# Mutating a nanobody against a Fels-1 prophage protein-like target

The target was a Fels-1 prophage protein-like sequence from Betaproteobacteria: MSKTLLITMLLTSTSLFASGLDYKPGAICDKKAGFCADMQGVSVALTKEYLGAKAEQKLMDRINKVGAADFDPTWFTMSGGLTCKTKEKTCWSSRYGDKVDAKATKTLFGS

The starting nanobody, numbered sequentially rather than by an antibody scheme, was: QVQLQESGGGLVQPGGSLRLSCAASGSISGIHGMGWYRQAPGKQREQVATIAQLGTTDYADSVKGRFTISRDNAKNTVYLQMNSLKPEDTAVYYCNALSKGDGDSPEESWGQGTQVTVSS

A model of the two together, with the target as the first chain:
């Protein structure tokens, strides 16, 4: 009888405060905030694709409450304060734009 | 061009509750986000809570679970519900708005502040 020893290495990364954001090729999704974005901004289509129809409907309801003339999909904030402006092709770690977030910026806009 | 008016401050006992309001007027269609900041005597102003256009909220660790920020778009008003108040919450509370300026540059607007005092 051959025993296969499966060593599951549980690497507990000691990152005390993970953002909870899901980084995909060309997109970032935030399940807590309930939307996804790409290089053009907040995306209803990607929200449906990655987060599902309920998230899509809730996102559309929120956009409608803001109003189409007032909603700016190109300037958005995700959980943890991540703030992106697609017209500037840049994301920052806070809404005040004091520190560029290199990972998010590369994800949405390339290097 | 965004004008902010706070209200709802006052004196309250420890464990009590207050609700702050901030009404925005002027060029409000350009507002991206609003928030509450506070400053105690001899201390730097600190963020308390913020809310973005799509309702994404952010809270200081010291207030999580006790304070809730919300927004009423029809009234152009943001609220801060403060529960389980502690003496260390004593401060002047300021409303803040981030909006688009000329050339899409961010502009900050500040209210005059409202005093919150938590004391037995």
């Amino acid at each position: 009888m051959s025993k296969t020893l499966l060593i599951t290495m549980l690497l507990t990364s000691t990152s005390l405060f993970a953002s909870g954001l899901d980084y995909k090729p060309g997109a970032i999704c935030d399940k807590k905030a309930g939307f996804c974005a790409d290089m053009q901004g907040v995306s209803v289509a990607l929200t449906k694709e990655y987060l599902g129809a309920k998230a899509e409907q809730k996102l559309m309801d929120r956009i409608n409450k803001v109003g189409a003339a007032d909603f700016d999909p190109t300037w958005f904030t995700m959980s943890g304060g991540l703030t992106c402006k697609t017209k500037e092709k840049t994301c920052w770690s806070s809404r005040y734009g004091d520190k560029v977030d290199a990972k998010a910026t590369k994800t949405l806009f390339g290097s | 061009q965004v004008q902010l008016q706070e209200s709802g401050g006052g004196l309250v006992q420890p464990g009590g509750s207050l609700r702050l309001s901030c009404a925005a007027s002027g060029s409000i269609s350009g507002i991206h986000g609003m928030g509450w900041y506070r400053q105690a005597p001899g201390k730097q102003r600190e963020q308390v809570a913020t809310i973005a256009q799509l309702g994404t909220t952010d809270y200081a660790d010291s207030v999580k679970g006790r304070f809730t920020i919300s927004r009423d778009n029809a009234k152009n008003t943001v609220y801060l519900q403060m529960n389980s108040l502690k003496p260390e919450d004593t401060a002047v509370y300021y409303c803040n708005a981030l909006s688009k300026g000329d050339g899409d540059s961010p502009e900050e607007s500040w209210g005059q502040g409202t005093q919150v005092t938590v004391s037995s």

All structures and binding outcomes here came from computational prediction, and none was measured.

## 1. G33S

With G33S present, the binder's hold on the target was predicted to stay about the same. Glycine at this CDR1 position had only grazed the target's R95, whereas serine formed a hydrogen bond with it. The new bond brought no evident benefit, perhaps because exposed polar groups give up bonds to water when they pair with each other. The starting design remained the running best.

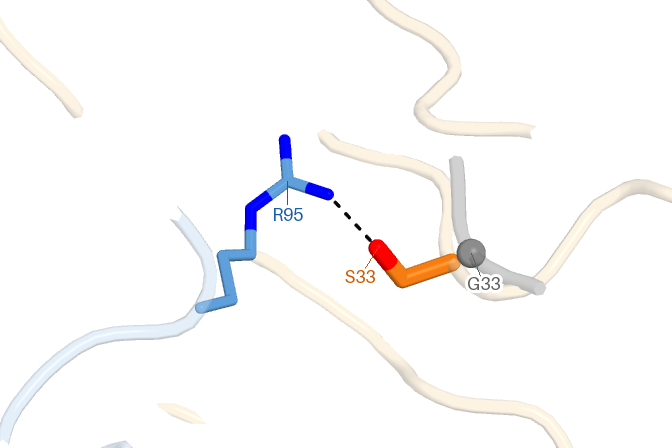
G33S beside the target's R95, with the old side chain in gray, the new one in orange and target residues in blue. Only one of the repeated predictions is pictured each time, with dashes for its possible hydrogen bonds; the discussion ignores those that don't recur across predictions.

## 2. L98G

Relative to the running best, L98G seemed in the prediction to disfavor complex formation. The CDR3 leucine had rested against the target's R95, and glycine gave that up for a faint touch on the target's W75. The binder's H32 gained contact with the target's D72 but lost its hydrogen bond to the W75 backbone and its contact with F76. Removing the side chain probably took away a nonpolar partner for the arginine and may also have loosened the loop. Leucine was kept.

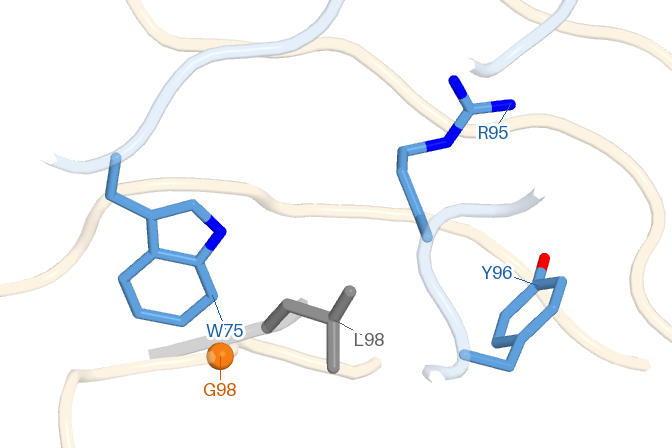
The L98G site with the target's W75, R95 and Y96.

## 3. I28V

Next came I28V. Predicted outcome: no appreciable change in affinity. Neither isoleucine nor the smaller valine made a lasting contact with the target from this CDR1 position, so the trimmed side chain had little to lose. The binder's H32 lost contact with the target's F76, apparently at little cost. The mutation was not carried forward.

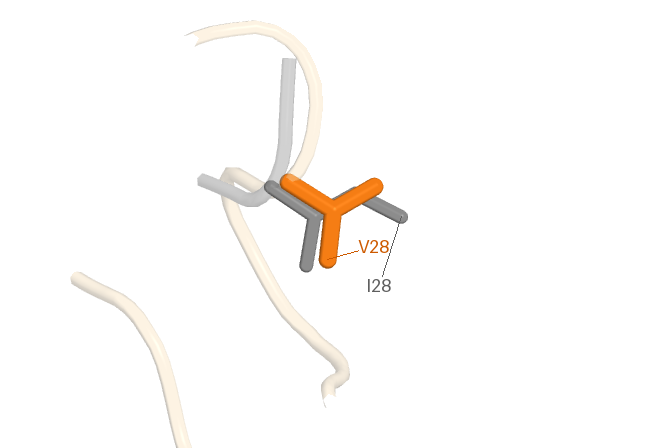
The I28V site, with no target residue near enough to be drawn.

## 4. T50W

In this binder, T50W boosted predicted binding. Threonine in CDR2 had lain against the target's R95, and the larger tryptophan kept that contact while also reaching the target's T77. More of the binder gathered around R95: framework residues Y37 and Q47 gained hydrogen bonds to it, and D58 in CDR2 formed a salt bridge with it. Y37 did lose its packing against the target's Y96.

An indole ring offers a broad, electron-rich face that suits arginine. It plausibly helped settle R95 among these polar partners, so the gain may have come from the whole arrangement. The T50W variant became the running best.

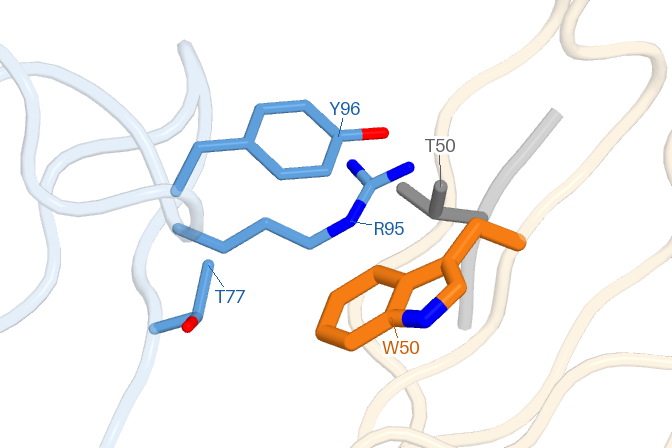
T50W with the target's T77, R95 and Y96.

## 5. Q53H

The variant under evaluation was Q53H, and it was modelled as a looser binder than the running best. Glutamine in CDR2 had hydrogen-bonded to the backbone of the target's D70 and D72 while lying against F71, all in one loop. Histidine retained only the F71 contact. Its stiffer ring probably could not place polar groups where the flexible glutamine amide had met the backbone. Glutamine stayed.

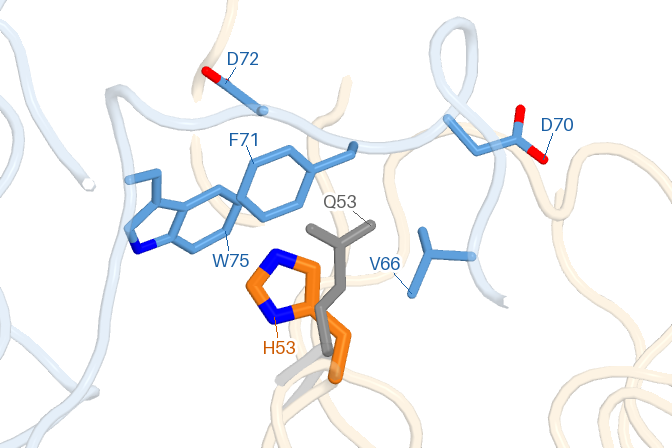
Q53H with the target's V66, D70, F71, D72 and W75.

## 6. E108K

Given E108K, the binder's grip on the target was expected to remain much as it was. The CDR3 glutamate had only brushed the target's Y96 in the running best, and lysine lay against it more fully. Neither residue formed a salt bridge with the target, which may explain why reversing the charge mattered so little. The running best was unchanged.

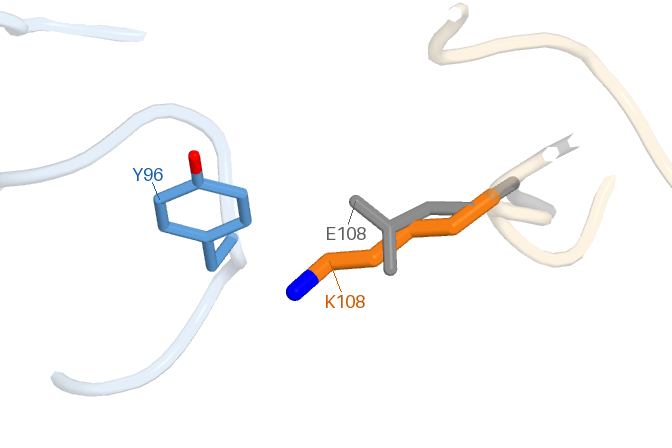
E108K next to the target's Y96.

## 7. P106T

Compared with the running best, P106T appeared to favor complex formation in the model. Proline in CDR3 had made only marginal contact with the target's K85. Threonine hydrogen-bonded to that lysine and also nestled against the target's W75, while the binder's L98 lost its own contact with W75.

Threonine carries a hydroxyl and a methyl group on a short side chain, which seemed a good match for a site with both a charged amine and an aromatic ring. Releasing the proline's constraint on the backbone may have helped too. P106T joined T50W in the running best.

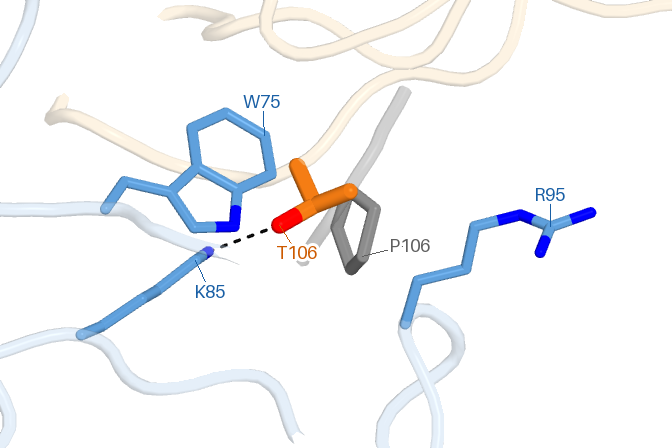
P106T with the target's W75, K85 and R95.

## 8. K100L

K100L followed. Predicted outcome: loss of affinity. The CDR3 lysine had formed a salt bridge with the target's D72 and lain along W75, although it also sat near the like charge of the target's K87. Leucine kept the W75 contact and removed that possible repulsion, but it could not pair with D72. The salt bridge was therefore probably worth more than the nearby positive charge cost. Lysine was retained.

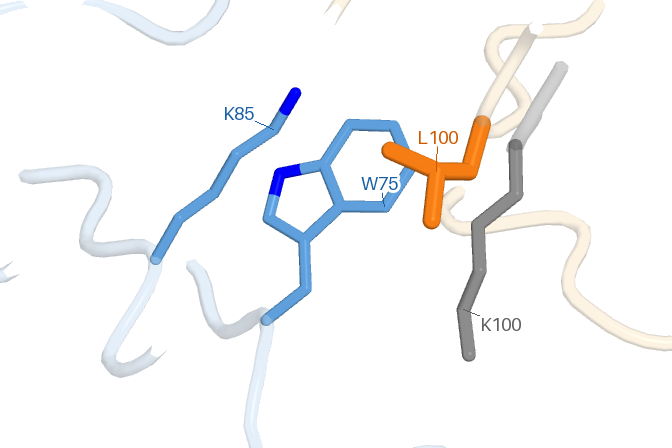
K100L with the target's W75 and K85, showing the old binder superimposed on the new pose.

## 9. T106Y

In this design, T106Y sharply reduced predicted binding. Tyrosine still made contact with the target's W75 and now lay against K85, but the hydrogen bond that threonine had made to K85 was gone. Although tyrosine also has a hydroxyl, it sits at the far end of a rigid ring, presumably out of position for the lysine. The added bulk may have been awkward for the CDR3 loop as well. The variant was dropped.

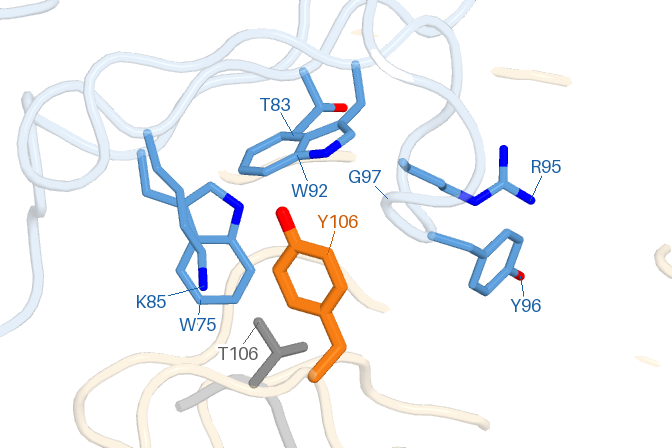
T106Y among the target's W75, T83, K85, W92, R95, Y96 and G97.

## 10. T106W

Here the mutation was T106W, and the result was a weaker predicted binder than the running best. Tryptophan spread across the target's W75, K85, R95 and Y96, and the binder's L98 regained contact with W75. Despite this wider footprint, the hydrogen bond to K85 was again missing.

Proline, tyrosine and tryptophan all lacked that bond and all fared worse than threonine, suggesting that a well-placed hydroxyl counted for more than contact area here. Size alone could not explain the outcomes, since the larger tryptophan lost less than tyrosine did. Threonine stayed.

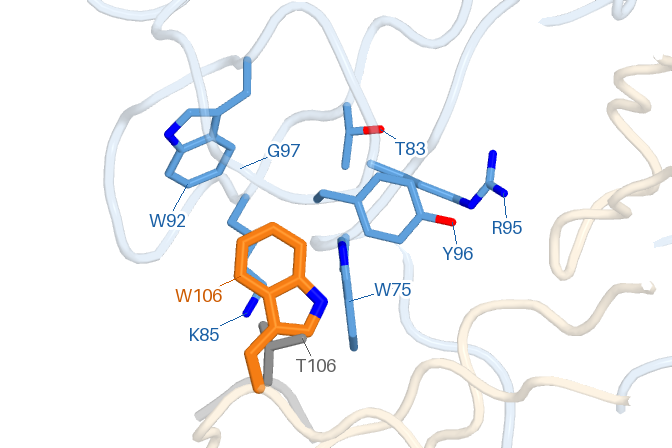
T106W among the target's W75, T83, K85, W92, R95, Y96 and G97.

## 11. W50Q

With W50Q in place, the binder's hold on the target was predicted to loosen greatly. Glutamine stayed against the target's R95 and added a hydrogen bond to it, but no longer reached T77. The binder's Y37 lost its hydrogen bond to R95, and its H32 lost both a hydrogen bond to T77 and contact with F76.

There were gains too: the backbone of the binder's M34 bonded to R95, Y37 settled against the target's Y96, and the binder's A52 met T77. These did not compensate. As with the original threonine, a smaller polar residue seemed unable to support the surrounding interface as the indole did. Tryptophan was kept.

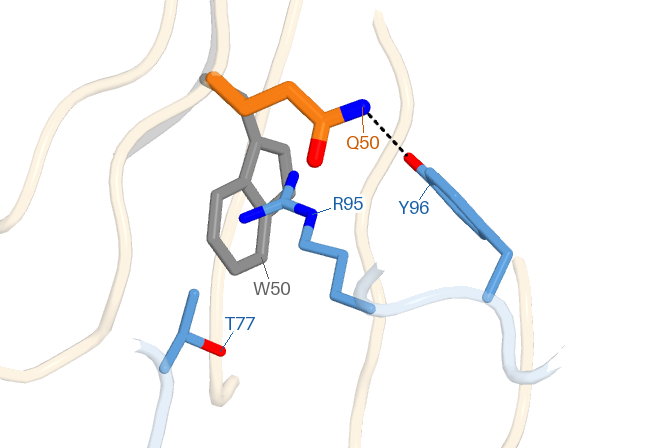
W50Q with the target's T77, R95 and Y96.

## 12. S29N

Relative to the running best, S29N seemed to leave predicted complex formation unaffected. Serine and asparagine both just skimmed the target's A69 and D70 from CDR1. Exchanging one small polar residue for another at the rim of the interface created no new interaction, and the mutation was not kept.

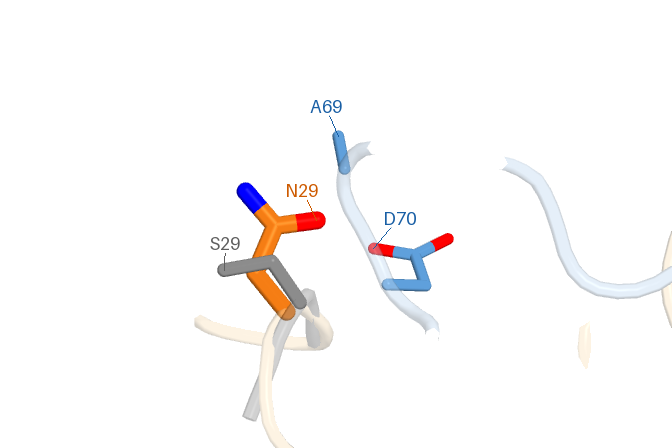
S29N near the target's A69 and D70.

## 13. S99A

The next mutation was S99A. Predicted outcome: essentially unchanged affinity. This CDR3 position made only glancing contact with the target's W75, whether it held serine or alanine. The serine hydroxyl had no hydrogen-bond partner on the target, so removing it apparently cost little. The running best kept serine.

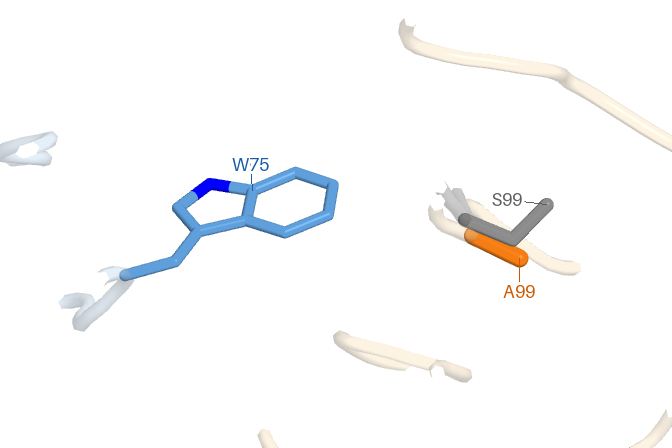
S99A beside the target's W75.

## 14. K100R

In this binder, K100R did not noticeably alter predicted binding. Arginine preserved both the salt bridge with the target's D72 and the contact with W75. The close approach to the target's K87 disappeared, with no evident benefit. Taken with K100L, this suggested that the position needed a long, positively charged side chain and that either basic residue could serve. Lysine remained in the running best.

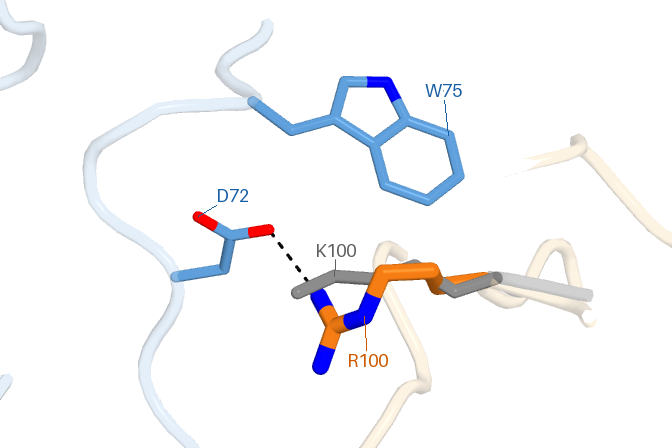
K100R with the target's D72 and W75.

## 15. T56V

The variant examined was T56V, and it was computed to be a tighter binder than the running best. Threonine in CDR2 had hydrogen-bonded to the backbone of the target's T77 and rested against M78. Valine, nearly the same shape but with a methyl in place of the hydroxyl, gave up the bond and kept the M78 contact. The binder's Y37 also regained packing against the target's Y96.

The contacts did not fully explain the gain. One possibility was that a wholly nonpolar side chain suited the neighboring methionine better, and that the hydrogen bond had not repaid the cost of stripping water from the hydroxyl. T56V was carried forward with T50W and P106T.

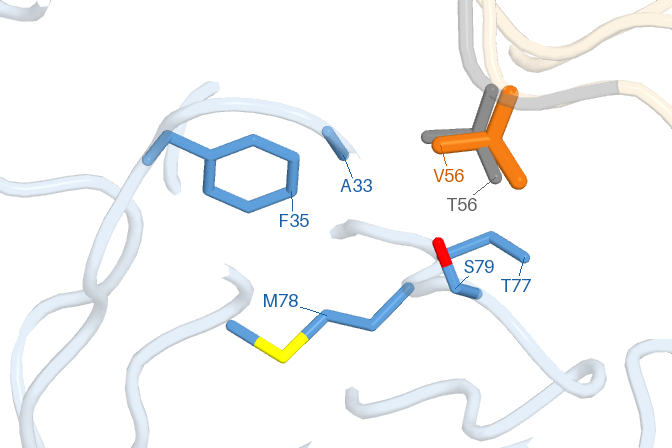
T56V with the target's A33, F35, T77, M78 and S79.

## 16. S99A

When S99A was introduced into the design now carrying V56, the hold on the target was predicted to stay about level. Alanine, like serine, only grazed the target's W75. The binder's L98 and K100 gained contact with W75, while its Y37 lost packing against the target's Y96. These shifts had no clear net effect, in agreement with the earlier S99A variant, and serine was again retained.

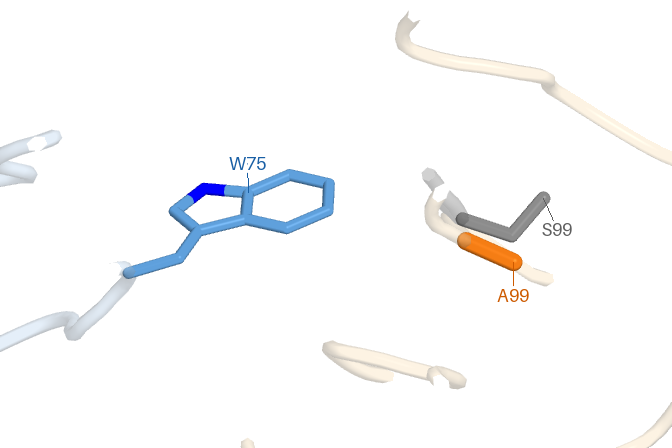
S99A in the V56 background, beside the target's W75.

## 17. S105T

Set against the running best, S105T appeared to make no real difference to modelled complex formation. Both serine and threonine had only a fleeting contact with the target's K85. Although this CDR3 position lay between D104 and T106, binder residues that each engaged the target, its extra methyl group found nothing to do. The mutation was not adopted.

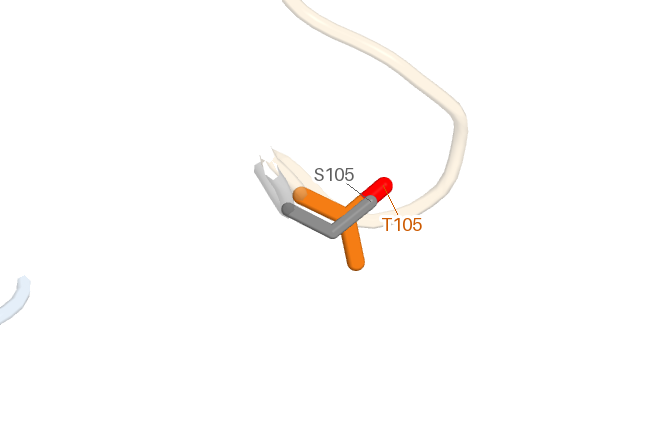
The S105T site, shown without target residues because none lay close enough to be drawn.

## 18. H32F

This variant carried H32F. Predicted outcome: loss of affinity. The CDR1 histidine had lain against the target's W75 and F76 while hydrogen-bonding to the W75 backbone and to T77. Phenylalanine contacted all of these strand residues but, lacking ring nitrogens, could bond to none.

The binder's Q53 also lost its hydrogen bond to the backbone of the target's D72, and the backbone of its D104 lost the bond to the target's K85. A new hydrogen bond from the binder's Q47 to the target's Y96 did not make up the difference. The site seemed to call for a ring with polar atoms, and histidine stayed.

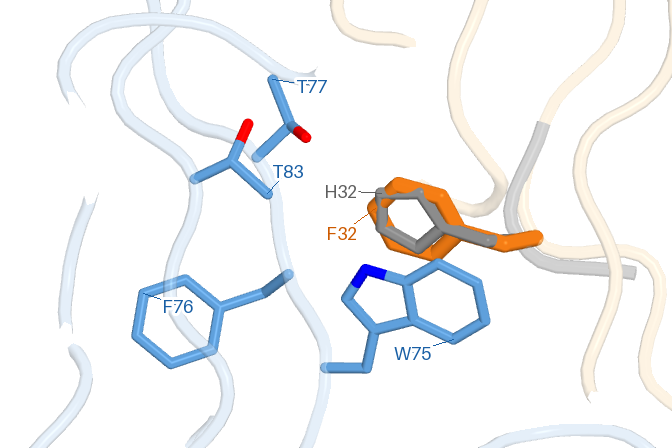
H32F with the target's W75, F76, T77 and T83.

## The best design and what the target favored

The best design overall combined T50W, T56V and P106T. It was predicted to bind far better than the starting nanobody, and its interface was modelled with confidence.

Its sequence was: QVQLQESGGGLVQPGGSLRLSCAASGSISGIHGMGWYRQAPGKQREQVAWIAQLGVTDYADSVKGRFTISRDNAKNTVYLQMNSLKPEDTAVYYCNALSKGDGDSTEESWGQGTQVTVSS

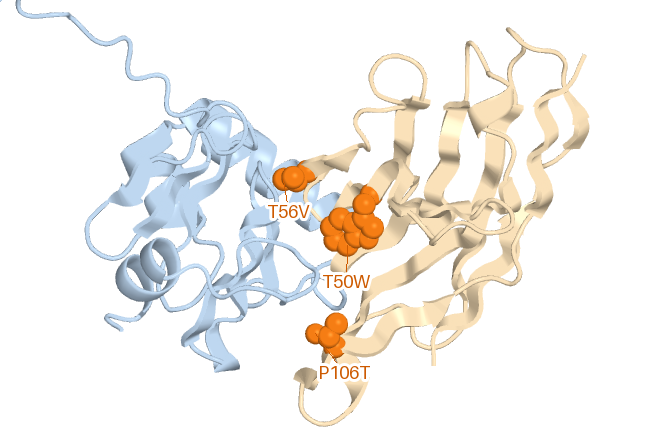
The whole final complex, with the target in pale blue, the binder in pale orange and the side chains that differ from the start as orange spheres.

The predictions favored surrounding the target's R95 with both nonpolar surface and polar partners. The binder's W50 and L98 lay against it, Y37 and Q47 hydrogen-bonded to it, and D58 supplied an opposite charge. Position 50 did best with the large aromatic ring of tryptophan, and position 98 did better with leucine than with no side chain.

Along the target's stretch from D70 to M78, the models preferred glutamine at binder position 53 to reach the loop backbone, lysine or arginine at 100 to pair with D72, and histidine at 32 to combine ring contact with hydrogen bonding. Beside M78, position 56 favored nonpolar valine over threonine. By the target's W75 and K85, position 106 favored a compact threonine able to bond to the lysine.

Other binder residues contributed contacts but were never mutated, so their preferences remained untested. L54 sat among the target's hydrophobic F35, V42, L59 and F71, N73 rested against the target's V66, and D104 engaged the target's K85 and K87. The substitutions tried at binder positions 28, 29, 33, 99, 105 and 108 made little predicted difference.

The predictions argued against smaller polar residues at binder position 50, glycine at 98, large aromatics at 106, and losing the hydrogen bonds or salt bridge made from 32, 53 and 100. Extra contact or an extra hydrogen bond was not enough in itself: the favored side chains were those whose size and polarity matched their own patch of the target.